Single-residue variants of a minibinder against archaeal translation initiation factor 5A

Target, translation initiation factor 5A: MPTKRTEIRNLDQGDYIMMDEEPCKITKMQVSSPGKHGSAKANITAEGLFDGKKRNMINPVDTKVDVPIVERKDGQVISISGTTVQLMDMETYDTFEVKVTDESKLDKLTEGEETTYMEAVDKKKII

Starting minibinder, 63 residues: EEYDFVIDEDNAEFIREFMDFLKESPEFRALMEEEGIEDPEAFFNWLLDNGLFDEAFEAWLAQ

Computed backbone of the complex, before any changes:
Amino acid sequence: MPTKRTEIRNLDQGDYIMMDEEPCKITKMQVSSPGKHGSAKANITAEGLFDGKKRNMINPVDTKVDVPIVERKDGQVISISGTTVQLMDMETYDTFEVKVTDESKLDKLTEGEETTYMEAVDKKKII
Amino acid sequence: EEYDFVIDEDNAEFIREFMDFLKESPEFRALMEEEGIEDPEAFFNWLLDNGLFDEAFEAWLAQ
Repeated sequence: MPTKRTEIRNLDQGDYIMMDEEPCKITKMQVSSPGKHGSAKANITAEGLFDGKKRNMINPVDTKVDVPIVERKDGQVISISGTTVQLMDMETYDTFEVKVTDESKLDKLTEGEETTYMEAVDKKKII
Repeated sequence: EEYDFVIDEDNAEFIREFMDFLKESPEFRALMEEEGIEDPEAFFNWLLDNGLFDEAFEAWLAQ
């Protein structure tokens, strides 16, 4: 279940939204009712969950958008090789690799210990 | 770091109207010329990076 569909009016700061195929978290949202330019518009600023890129969008509040299903899961650290970390999900036992480029986060990981990871639209990262 | 302004099917016409307003506004036209920015999308990104986008948008809506 990668996404669900809603109207922009139902979203607010802290919610998730797909922009340019990237799952993003809304960091600021302003709704303005223009006098001569039609219906209310939402000015949305968001940050990509995995690419970290800031994005801005302005659309009518009744615009339909996709909301990613964001899950937080537990994984066991199986191995660490450079910035590549192998995790095993604690419910499914599936294994996969993630990159951890933040050195402070990488230094806190220990093989054999559990850590929390985020998954949205088949993308994964350690949080 | 830098913003990407998202243009889609639902906002394209409205965005063109907004750019026309900016080009007709002496203040914003002068900023485009001073910064040497010819591309409308690049100017939107510049406004976002410099904290001026919300002000420009509100000015357009208030006219």

The site lay on the target's strands and neighbouring loops. The binder's N-terminal loop ran alongside target residues K53 to N59, helix 1 met target K41 and I58, and helix 4 crossed target K28, N43 and I58 toward S32 and the loop beyond it. All structures and outcomes were computed, and none was measured in an experiment. Each variant made one swap in the incumbent, the best design up to that point. Residues belong to the binder unless identified as the target's.

D4G removed the side chain of a loop aspartate that formed a salt bridge with target K53, while its backbone hydrogen-bonded to that of target K54 and N56. The variant came out behind in the prediction. It could not be placed reliably on the target, so its contacts were unknown. Glycine's flexibility may have made the pairing of the backbones more costly.

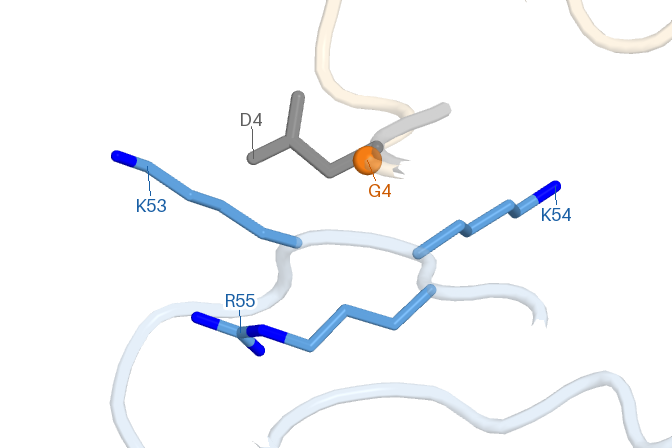
D4G is shown with target K53, K54 and R55, with the old side chain gray, the new one orange and target residues blue. These views use one predicted model apiece and draw its polar contacts as dashes; the description keeps to bonds found in a majority of the models.

I15V shortened a helix 1 isoleucine that had no consistent contact with the target. The swap was predicted to be advantageous and entered the incumbent. V15 rested against target I58, while F5 gained contact with target M57, and F57 and L61 with target K41. Losing a methyl group perhaps let the binder settle closer across the site.

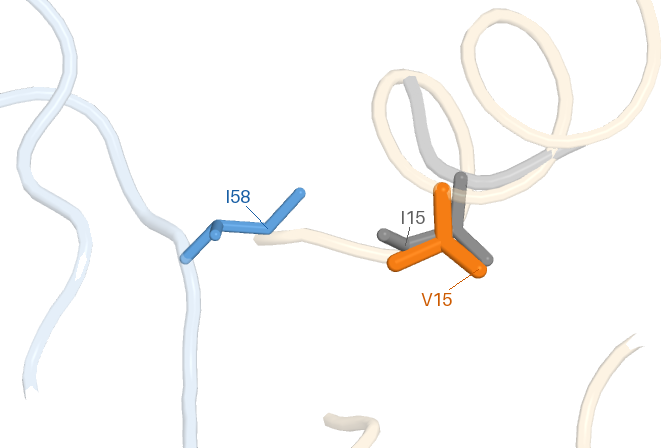
I15V is shown with target I58.

D10L put leucine in place of a loop aspartate that lay against target T63. The prediction marked this as damaging, and no dependable bound arrangement emerged. With no contacts to explain the result, one possibility is that this loop position prefers a side chain that interacts well with water.

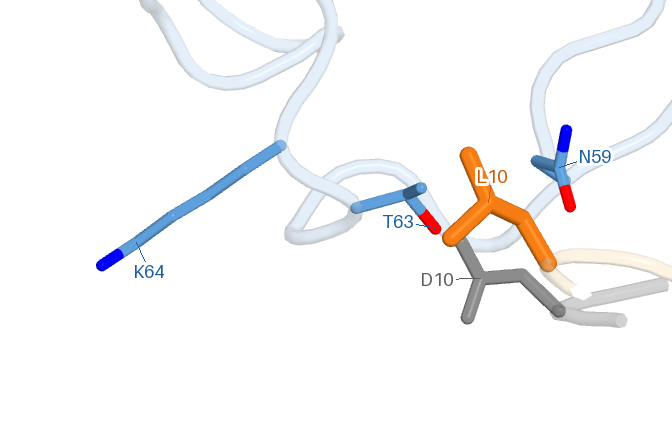
D10L is shown with target N59, T63 and K64.

F14L replaced a helix 1 phenylalanine that, in the incumbent, touched target K41 and P60. This variant came out far ahead in the prediction and became the incumbent. L14 kept those neighbours and also reached target I58 and N59. A smaller, branched side chain probably fitted between the lysine's hydrocarbon stem and the adjacent strand better than a rigid ring did.

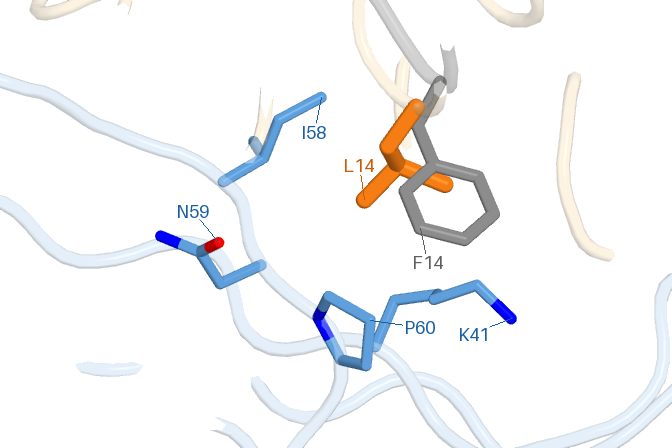
F14L is shown with target K41, I58, N59 and P60.

D4Q exchanged the aspartate that paired with target K53 for an uncharged glutamine. The swap was predicted to be tolerated, with no real change, and the incumbent kept D4. Q4 lost the salt bridge but preserved the backbone hydrogen bonds to target K54 and N56. Taken with D4G, this suggested that backbone pairing mattered more here than charge.

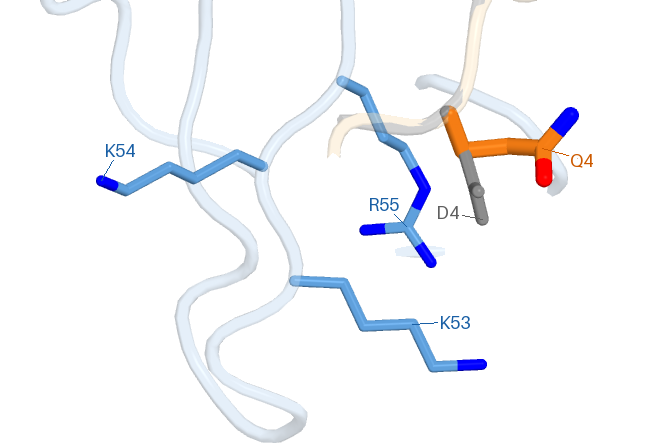
D4Q is shown with target K53, K54 and R55.

F53I altered a helix 4 phenylalanine whose ring lay across target N43, N56 and I58. In the prediction, the variant fell far behind. I53 only grazed target N43, and V15 lost contact with target I58, although N11 gained packing and a hydrogen bond with target N59. Isoleucine is also hydrophobic, but it apparently lacked the reach and flat face needed to cover this patch.

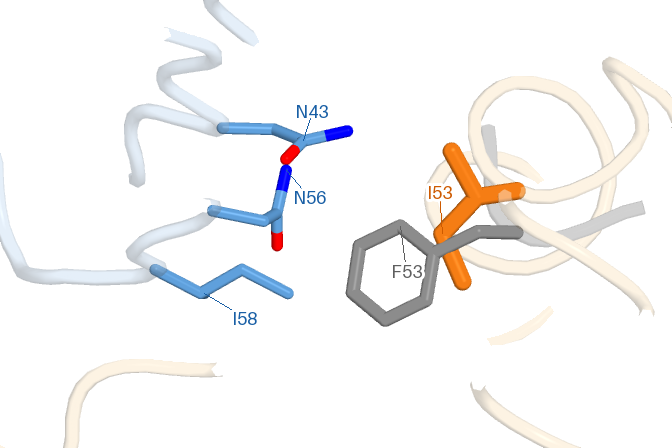
F53I is shown with target N43, N56 and I58.

L61M changed a leucine near the end of helix 4 that touched target S32 and K41. The variant came out ahead in the prediction, and the swap joined I15V and F14L in the incumbent. M61 retained those contacts, added target P34 and formed a hydrogen bond between its backbone and that of target G35. The longer, unbranched side chain may have helped the helix end nestle against this target loop.

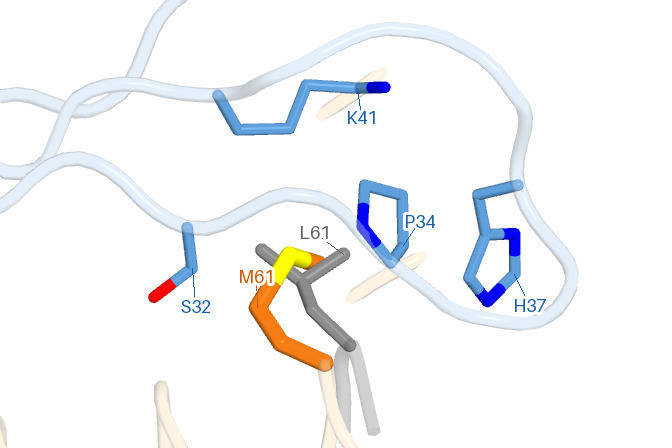
L61M is shown with target S32, P34, H37 and K41.

L14Q introduced an amide where the helix 1 leucine sat against target K41, I58 and N59. It was predicted to be damaging. Q14 hydrogen-bonded to target K41 and touched target P60, but no longer reached I58 or N59 of the target. V15 also left target I58, and E1 lost a salt bridge with target K54. The new hydrogen bond seemingly did not repay the lost nonpolar packing.

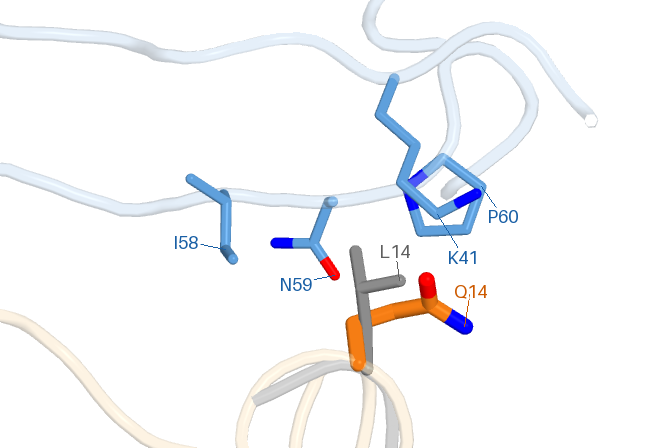
L14Q is shown with target K41, I58, N59 and P60.

F5Y added a hydroxyl to the loop phenylalanine lying along target N56, M57 and I58. The variant came out about level in the prediction and was not carried forward. Y5 still covered target N56 and M57 and now hydrogen-bonded to the backbone of target I58. D8 and N11 gained hydrogen bonds to target N59, whereas V15 lost contact with target I58, so gains and losses may have cancelled.

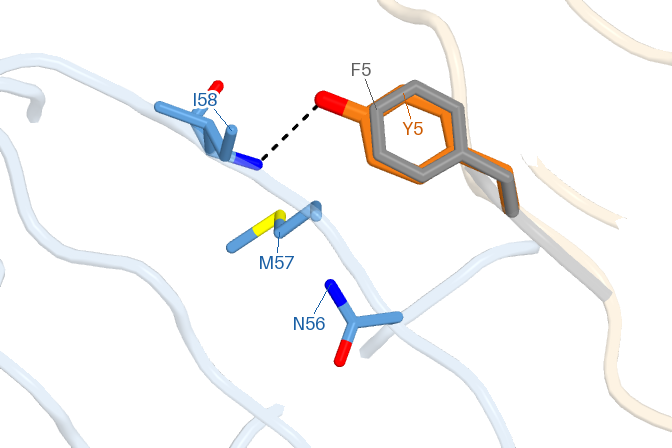
F5Y is shown with target N56, M57 and I58.

E58H replaced a helix 4 glutamate that hydrogen-bonded to target Q30 and S32. The prediction was essentially unchanged, and E58 stayed. H58 made no lasting contact with the target, which implied that the glutamate's hydrogen bonds added little, perhaps because water could satisfy the same groups.

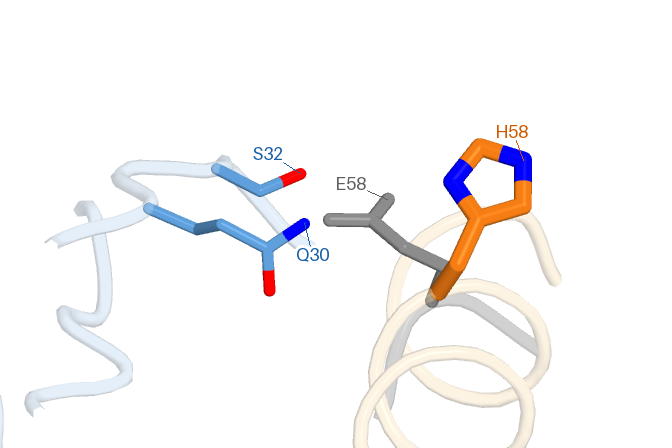
E58H is shown with target Q30 and S32.

L14S put a small, polar serine in place of the leucine contacting target K41, I58 and N59. This variant finished behind the incumbent in the prediction. S14 touched only target K41, while N11 gained contact with target N59, and W60 with target K41 and I58. As with glutamine, the likely cost was the loss of leucine's close nonpolar fit.

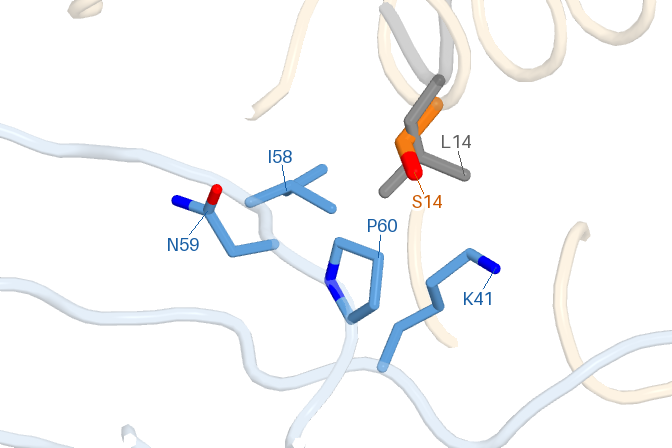
L14S is shown with target K41, I58, N59 and P60.

W60N exchanged a helix 4 tryptophan, which only brushed target I58, for asparagine. The swap was predicted to be severely damaging. N60 had no persistent target contact, M61 lost target P34, and F57 gained target A42. The direct contacts did not explain so large an effect. Tryptophan may have supported the binder's own packing, or asparagine, a poor helix former, may have loosened the helix end.

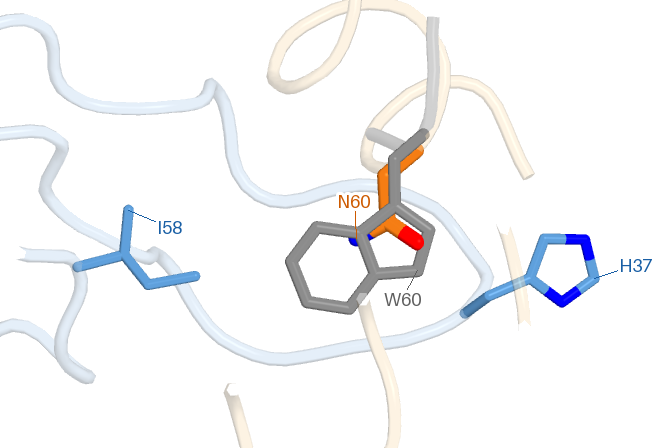
W60N is shown with target H37 and I58.

D10R reversed the charge of the loop aspartate beside target T63. It was predicted to be tolerated but brought no gain, so D10 remained. R10 still touched target T63 and hydrogen-bonded to the backbone of target K64, but approached the like charge of target R5, possibly offsetting that bond. Alongside D10L, this suggested that polarity mattered more than the sign of the charge.

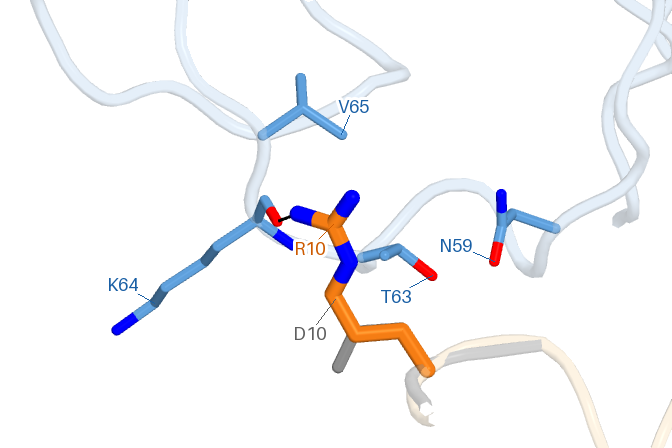
D10R is shown with target N59, T63, K64 and V65.

E58D shortened the glutamate that hydrogen-bonded to target Q30 and S32. The variant came out neither ahead nor behind in the prediction, and the incumbent stood. D58 kept the bond to target Q30 but not to target S32. As with histidine, little seemed to depend on these polar contacts.

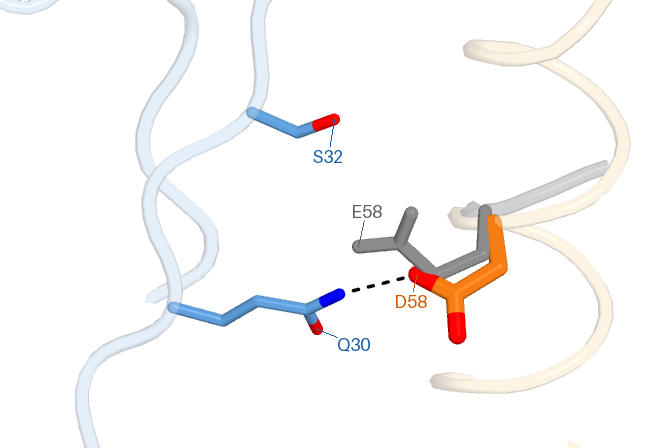
E58D is shown with target Q30 and S32.

F53P placed proline in helix 4, where phenylalanine covered target N43, N56 and I58. The prediction put the variant far behind and gave no trustworthy placement on the target. As with isoleucine, loss of the ring was a likely cause, and proline, which lacks a backbone NH, may also have disturbed the helix.

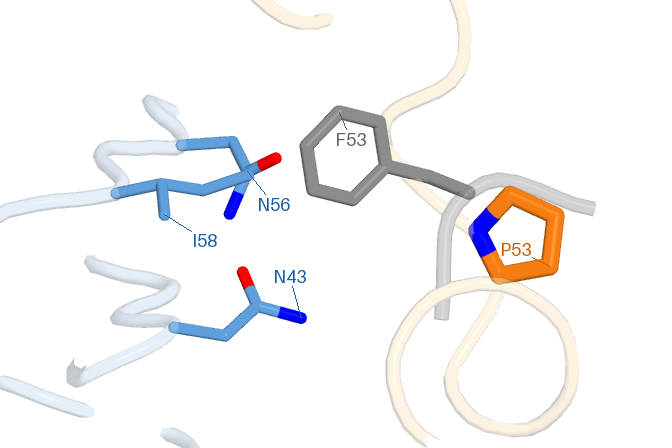
F53P is shown with target N43, N56 and I58.

N11K substituted lysine for the loop asparagine that hydrogen-bonded to the backbone of target I58. This was predicted to be highly damaging. K11 lay against target P60 without that bond, and D10, V15 and M61 lost their contacts with target T63, I58 and P34, respectively. The short amide probably anchored the loop to the target strand in a way that helped seat the rest of the binder.

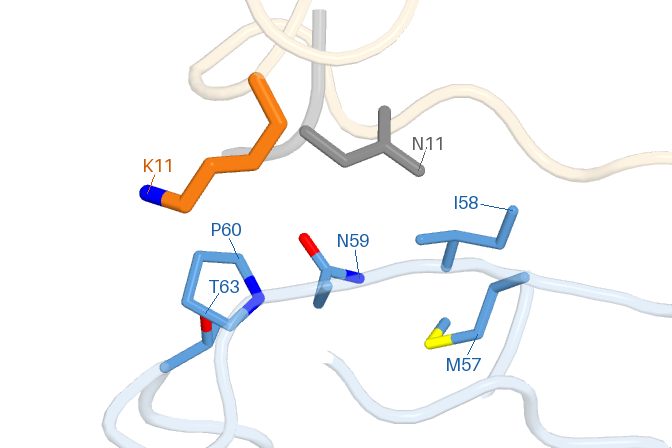
N11K is shown with target M57, I58, N59, P60 and T63.

The best design overall carried I15V, F14L and L61M, and came out far ahead of the starting design in the prediction.

Final minibinder: EEYDFVIDEDNAELVREFMDFLKESPEFRALMEEEGIEDPEAFFNWLLDNGLFDEAFEAWMAQ

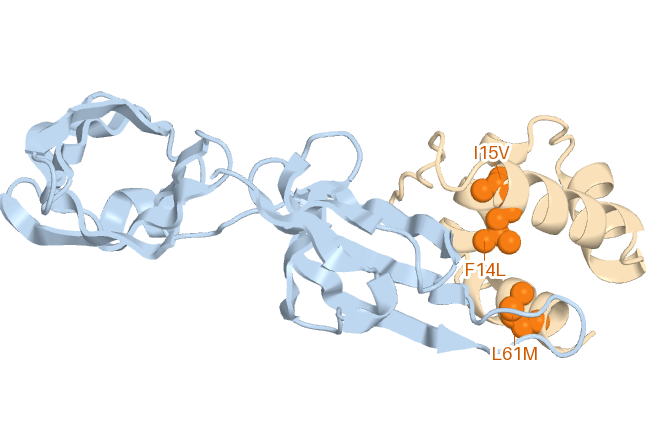
The final complex is shown with the target pale blue, the binder pale orange and the side chains that differ from the start as orange spheres.

The predictions favored a binder that surrounded target I58 with well-fitted nonpolar side chains, supplied here by F5, L14, V15, F18, F53 and F57. Shape mattered at the tested helix positions: leucine was preferred to phenylalanine at 14, valine to isoleucine at 15, and the aromatic ring to isoleucine or proline at 53. Position 5 accepted phenylalanine or tyrosine. Near the end of helix 4, the predictions favored a flexible methionine at 61 against target S32, P34 and K41, and tryptophan over asparagine at 60 despite its slight direct contact. F18, F57, L48 against target N56, and D54 with its salt bridge to target K28 were never varied, so their importance remained untested.

Along the target strand, the predictions favored a loop able to pair its backbone with target K54 and N56, through positions 4 and 6, and an asparagine at 11 to hydrogen-bond to the backbone of target I58. Negative charge appeared dispensable at 4, 10 and 58, where other polar residues were tolerated. For predicted binding, the choices to avoid were glycine at 4, leucine at 10, polar residues at 14 and, above all, lysine at 11 or loss of the aromatic side chains at 53 and 60.